User: The target is a DUF4168 domain-containing protein from Nannocystis: MFLALVVACGGSGGKVDQAVAIAKELREKPDEAEKILGAHQMTAEQWETLMYEIADDPAMAEQFEAGLQKK

The starting minibinder is: SIILEVEIEKISKDLYKLYIVYNGGQYIPFADNVFGLIRRIRKILREIRREFKEQAKEAGEEAKEEKEEELIKIIRQFAMRIFTKLIKVA

Predicted structure:
Amino acid sequence: MFLALVVACGGSGGKVDQAVAIAKELREKPDEAEKILGAHQMTAEQWETLMYEIADDPAMAEQFEAGLQKK
Amino acid sequence: SIILEVEIEKISKDLYKLYIVYNGGQYIPFADNVFGLIRRIRKILREIRREFKEQAKEAGEEAKEEKEEELIKIIRQFAMRIFTKLIKVA
Repeated sequence: MFLALVVACGGSGGKVDQAVAIAKELREKPDEAEKILGAHQMTAEQWETLMYEIADDPAMAEQFEAGLQKK
Repeated sequence: SIILEVEIEKISKDLYKLYIVYNGGQYIPFADNVFGLIRRIRKILREIRREFKEQAKEAGEEAKEEKEEELIKIIRQFAMRIFTKLIKVA
């Protein structure tokens, strides 16, 4: 419980890591977008907003790109 | 009927071109990275949504909940397609 709250308070880093996971899944299965987002408890609107948020923050954008390059 | 077509081209490591066709217009933004292009896409999608609402009013149609939901779904699907294509290119 307490450790899970601390991870949630990890803030933007956790959002970016989630976005990277989603992005890798979308890259492999582009036709299953709704299933992939649903598995992450995220709507398409929330995903769109998250991508814009990452694009507006240089640190988040750098973290996202680095995450996508990991195999 | 809303027709949204998109093509994305990585011209070089520091230059991306987006080509968007929407019912009566074209958008051809350039950016030096994927996220600059995402910010331009956000602006373009906001403009398309606004123009659709204006055209509906000019045609004498009331904004019906069903038609607005259809537009939102189309725009969301378009955003999803664009982002997936960008992810593959990045």

All structures and outcomes here are computed predictions rather than measurements.

The first round mutates the binder with R39L and A79T. Arg39 hydrogen-bonds to the backbone of target Ala55, and Ala79 touches target Glu48. Does the pair make binding less effective?

Advisor: No, it is predicted to be equally effective, so the start remains the current lead. Leu39 rests against target Ala55 and Asp56, perhaps offsetting the lost hydrogen bond, while Thr79 still meets Glu48.

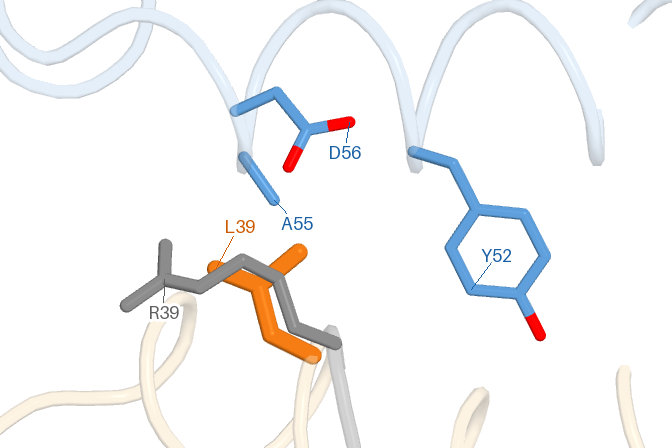
R39L, with the old side chain gray, the new one orange, and target Tyr52, Ala55 and Asp56 blue. Dashes in these pictures mark polar contacts in a single prediction; the discussion ignores those that don't recur across predictions.

User: Binder Arg42 touches target Tyr52 and salt-bridges Asp56, Ile87 contacts target Ala23, Arg27 and Leu68, and Lys88 grazes target Arg27. Would R42M, I87S and K88R outcompete the current lead?

Advisor: No, the variant is expected to lose, and has no reliable pose. Removing a salt bridge and a hydrophobic side chain could both contribute.

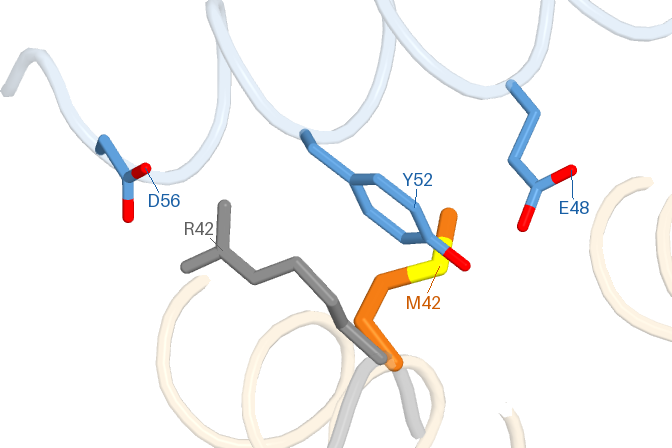
R42M overlaid on the earlier pose, near target Tyr52 and Asp56.

User: Met80, on the binder's second helix, touches target Leu37, Ala44 and Trp47. Is M80L worse at binding?

Advisor: No, it is predicted to be better and becomes the current lead. Leu80 meets target Ala33 and Leu37, a hydrophobic patch that may suit its less flexible side chain.

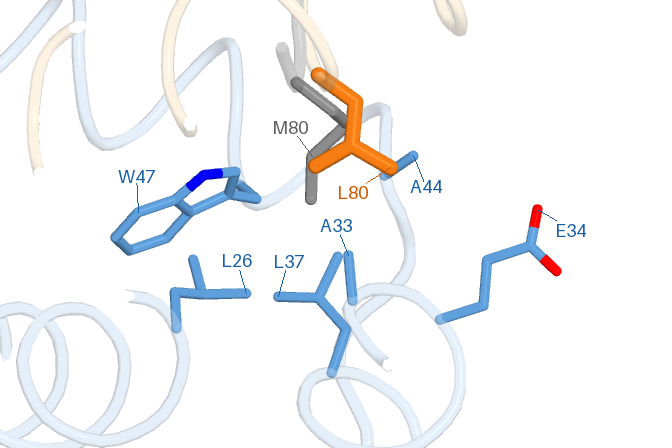
M80L near target Ala33, Leu37, Ala44 and Trp47.

User: Binder Phe83 lies against target Glu48, Met51 and Tyr52. Is F83V tolerated without losing affinity?

Advisor: No, predicted affinity falls sharply, with no dependable pose. Valine is short and branches near the backbone, so it may underfill the site or destabilize the helix.

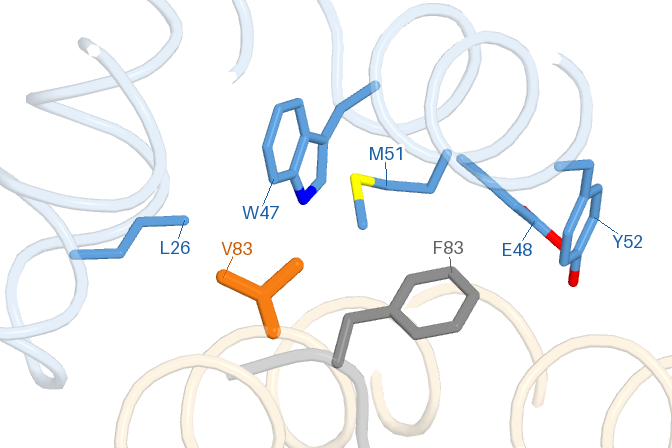
F83V overlaid on the earlier pose, near target Glu48, Met51 and Tyr52.

User: Binder Arg76 salt-bridges target Glu45, Ala79 touches target Glu48, and Leu80 meets target Ala33 and Leu37. Would R76E, A79Q and L80A hurt the grip?

Advisor: Yes, modelled binding weakens greatly, and the placement is uncertain. Charge repulsion and lost hydrophobic bulk are plausible causes, but cannot be separated.

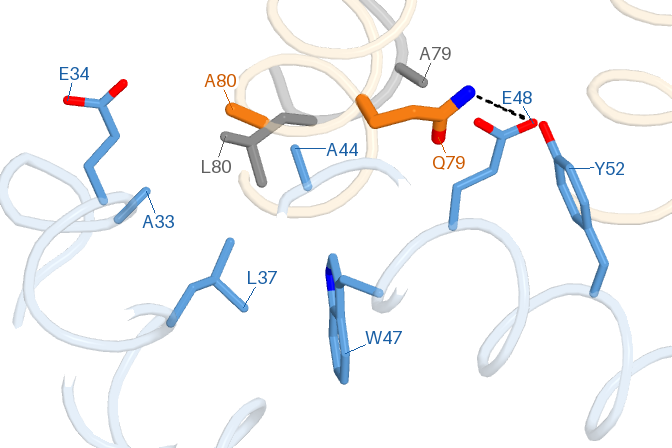
L80A and A79Q near target Ala33, Leu37 and Glu48.

User: Returning to binder Phe83, beside target Glu48, Met51 and Tyr52, does F83L bind more tightly?

Advisor: Yes, much more tightly in the prediction, and it is carried forward. Leu83 keeps target Glu48 and Met51 but leaves Tyr52. It may fit more easily than a ring while reaching farther than valine.

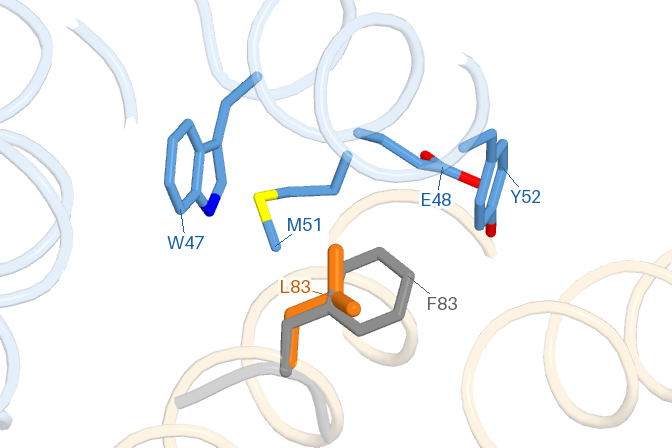
F83L near target Glu48, Met51 and Tyr52.

User: Binder Leu80 touches target Ala33 and Leu37, and Ile87 touches target Ala23. Do L80V and I87M make binding less effective?

Advisor: No, predicted binding is comparable, and neither is kept. Val80 shifts to target Ala44, while Met87 touches target Ala23 and Phe64 and makes a backbone hydrogen bond with Arg27. Gains and losses may cancel.

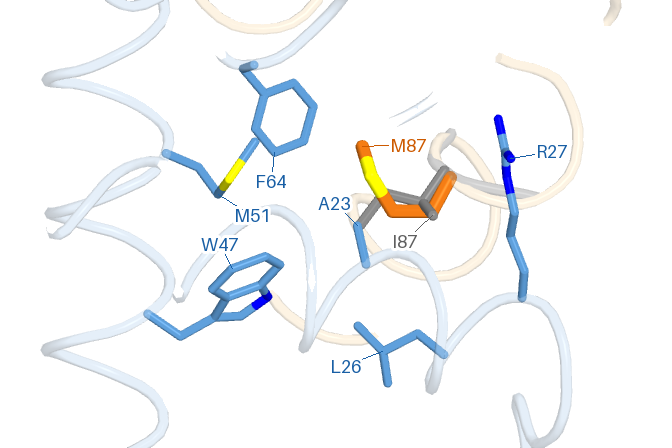
I87M near target Ala23, Arg27 and Phe64.

User: Would R39N, replacing the arginine bonded to target Ala55's backbone, outcompete the current lead?

Advisor: Plausibly not; they are modelled as evenly matched, so Arg39 stays. Asn39 only grazes target Asp56, while binder Arg49 gains a salt bridge to target Glu48. The hydrogen bond again seems dispensable.

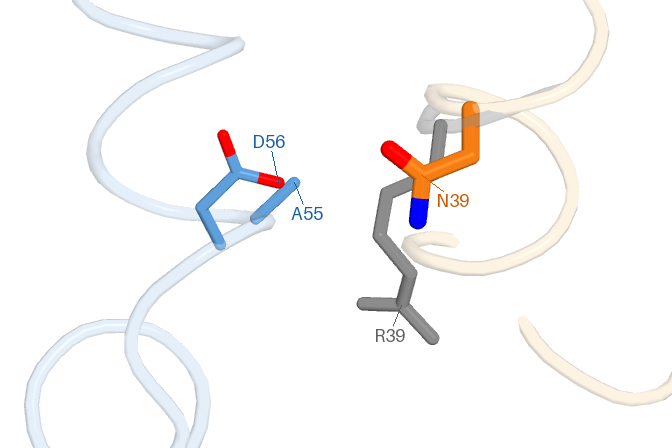
R39N near target Ala55 and Asp56.

User: Binder Phe35 contacts target Ile54, Ala55, Ala61 and Phe64; Arg42 meets target Tyr52 and Asp56; Leu83 meets target Glu48 and Met51. Is a variant with F35Y, R42H and L83I worse?

Advisor: Yes, far worse by prediction, without a trustworthy pose. A hydroxyl in a hydrophobic patch, a lost salt bridge or valine-like branching at 83 could each be responsible.

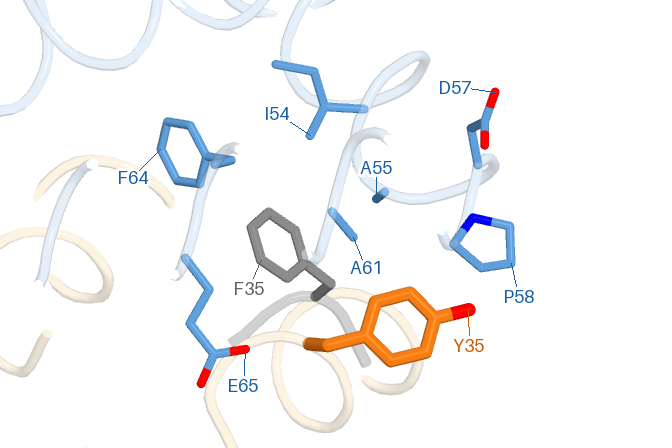
F35Y near target Ile54, Ala55, Ala61 and Phe64.

User: Next come R42K, R49K and A90L. Arg42 meets target Tyr52 and Asp56, Arg49 has no stable partner, and terminal Ala90 grazes target Arg27 and Leu68. Are they tolerated?

Advisor: Yes, predicted affinity even improves, and all three join the current lead. Leu90 nestles against target Phe64, Glu65 and Leu68, Lys42 keeps only target Tyr52, and Lys49 stays free. The added packing is a likely cause, though it is not isolated.

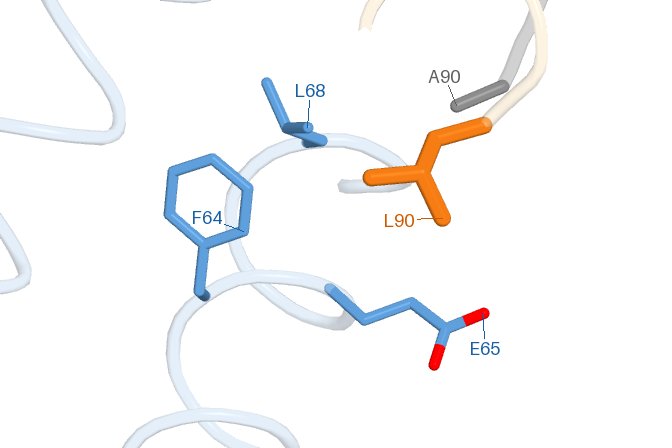
A90L near target Phe64, Glu65 and Leu68.

User: Binder Lys85 makes no lasting contact, and Lys88 skims target Arg27 and Pro30. Would K85Q with K88R hurt the grip?

Advisor: Yes, computed binding weakens. Arg88 sits more firmly against both residues and Gln85 stays free, while binder Arg76 loses packing against target Glu45. These contacts offer no clear explanation.

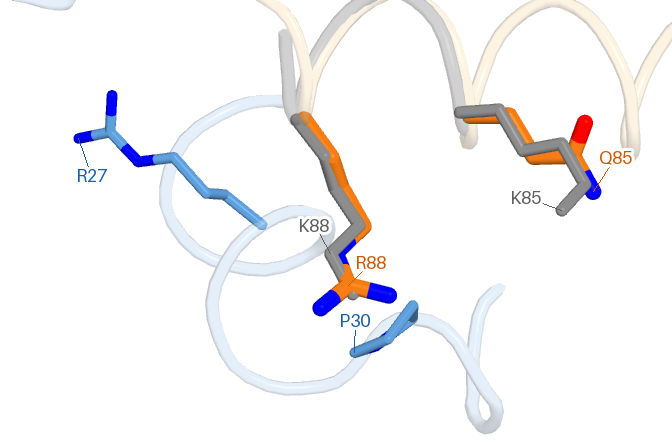
K88R and K85Q, shown with target Arg27 and Pro30.

User: With Lys88 again skimming target Arg27 and Pro30, does K88R alone bind more tightly?

Advisor: No, predicted binding is essentially unchanged despite closer contact with both, so Lys88 stays. This implicates K85Q in the previous loss, perhaps through reduced positive charge near an acidic target.

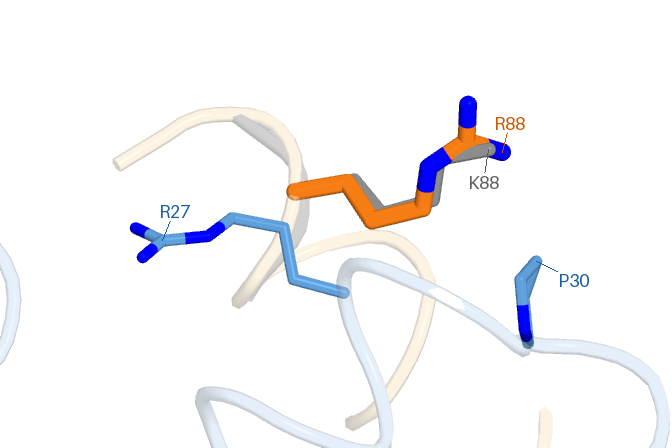
K88R near target Arg27 and Pro30.

User: Binder Ile38 touches target Met51, Tyr52 and Ala55, and Leu83 touches target Glu48 and Met51. Do I38M and L83Y make binding less effective?

Advisor: Yes, far less effective in the model. Met38 retains only target Ala55, while Tyr83 meets target Met51 and Tyr52. Thinner packing at 38 and the return of a ring at 83 may both cost.

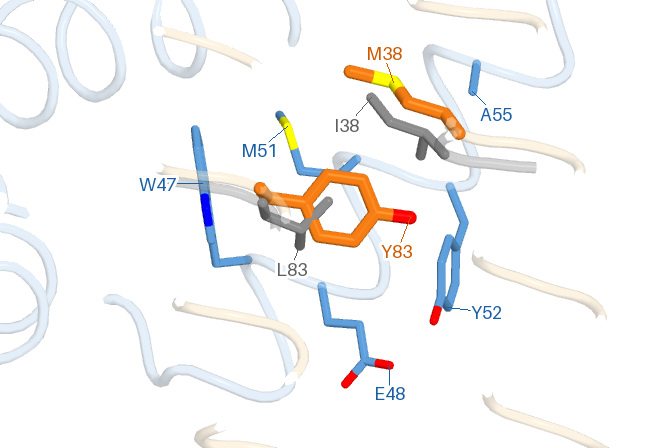
L83Y and I38M near target Met51, Tyr52 and Ala55.

User: Binder Thr84 rests on target Pro30, and Lys88 brushes target Arg27 and Pro30. Would T84Y with K88A outcompete the current lead?

Advisor: No, it is expected to lose heavily, and no convincing pose emerges. Tyrosine may be too bulky beside that target loop, though trimming Lys88 could also matter.

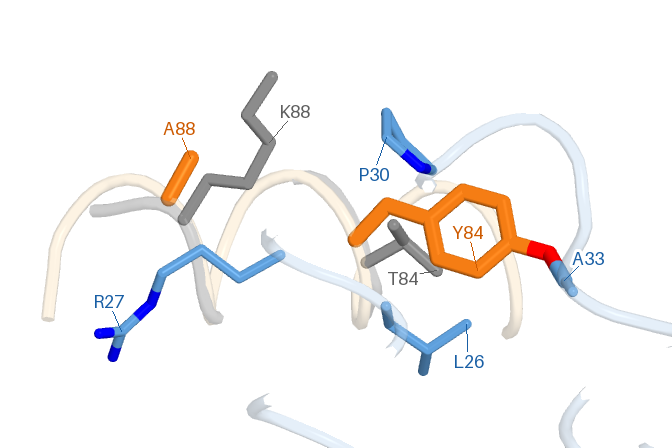
T84Y and K88A near target Arg27 and Pro30.

User: Binder Gln77 hydrogen-bonds to target Glu34. Is Q77L worse at binding?

Advisor: Yes, it is predicted to be worse. Leu77 hardly reaches Glu34 and its side chain cannot donate a hydrogen bond, which probably explains the loss. Binder Arg76 and Leu80 also lose contact with target Ala44 and Leu37, respectively.

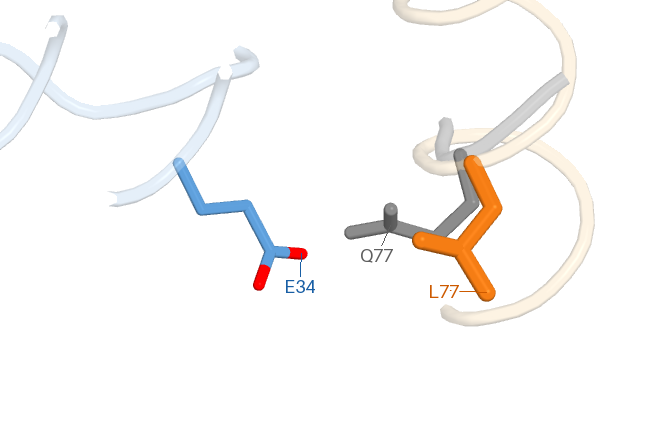
Q77L near target Glu34.

User: Leu45, on the binder's first helix, lightly touches target Glu48 and Tyr52. Is L45M tolerated?

Advisor: No, predicted affinity drops. Met45 makes the same faint contacts, so they do not explain the result.

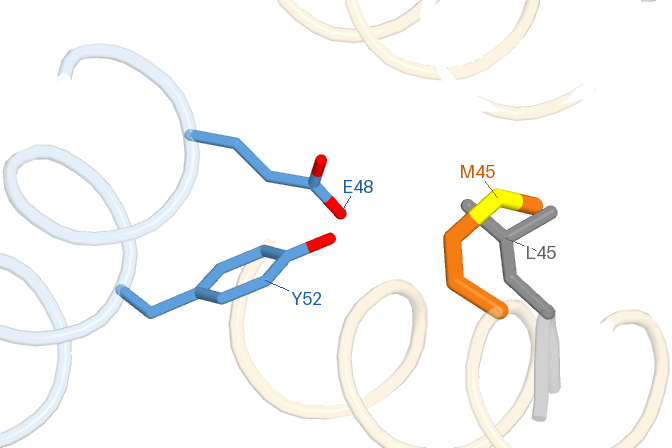
L45M near target Glu48 and Tyr52.

User: Binder Ile41 grazes target Tyr52, and Leu90 lies against target Phe64, Glu65 and Leu68. Would I41F with L90R hurt the grip?

Advisor: Yes, modelled binding weakens greatly. Phe41 gains contact with target Tyr52, but Arg90 leaves its patch and sits near target Arg27. Lost packing and repulsion between like charges plausibly dominate.

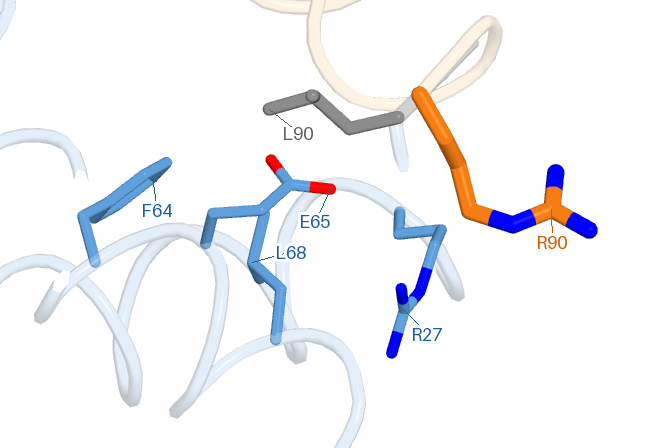
L90R near target Arg27, Phe64, Glu65 and Leu68.

User: Binder Ile41 only brushes target Tyr52, as Lys88 does target Arg27 and Pro30. Does I41M with K88R bind more tightly?

Advisor: Yes, it is predicted to bind more tightly and becomes the current lead. Met41 settles against target Tyr52, and Arg88 against target Arg27. Since K88R alone is neutral, flexible Met41 probably supplies the gain, by itself or together with Arg88.

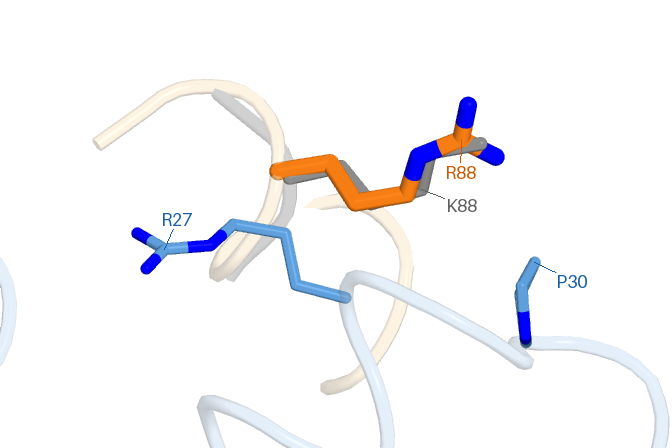
K88R near target Arg27 and Pro30.

User: Which design is best overall, and what does this target want?

Advisor: The best carries I41M, R42K, R49K, M80L, F83L, K88R and A90L, and is predicted to bind far better than the start: SIILEVEIEKISKDLYKLYIVYNGGQYIPFADNVFGLIRRMKKILREIKREFKEQAKEAGEEAKEEKEEELIKIIRQFALRILTKLIRVL

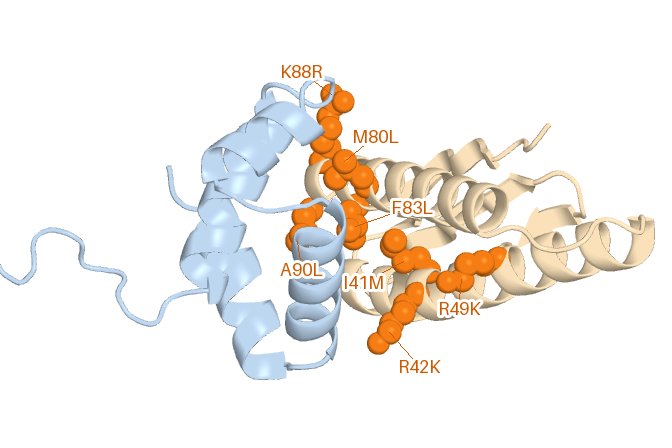
The final complex, with the target pale blue, the binder pale orange and mutated side chains as orange spheres.

The predictions favor a largely hydrophobic face spread over two binder helices. The clearest preferences are leucine at 83, against target Glu48 and Met51, and leucine at 80, against target Ala33 and Leu37. Combined mutations also support methionine at 41, on target Tyr52, and leucine at 90, by target Phe64 and Leu68. Binder Phe35, Ile38 and Thr84 complete the face, though none is mutated alone.

At the edges, the predictions favor a hydrogen-bond donor at 77 for target Glu34, and probably positive charge at 76 and 85. The hydrogen bond from binder position 39 and the salt bridge from 42 appear optional.

They disfavor valine or an aromatic ring at 83, leucine at 77 and methionine at 45. Less certainly, they also argue against an acid at 76, alanine at 80, a bulky residue at 84 and positive charge at 90.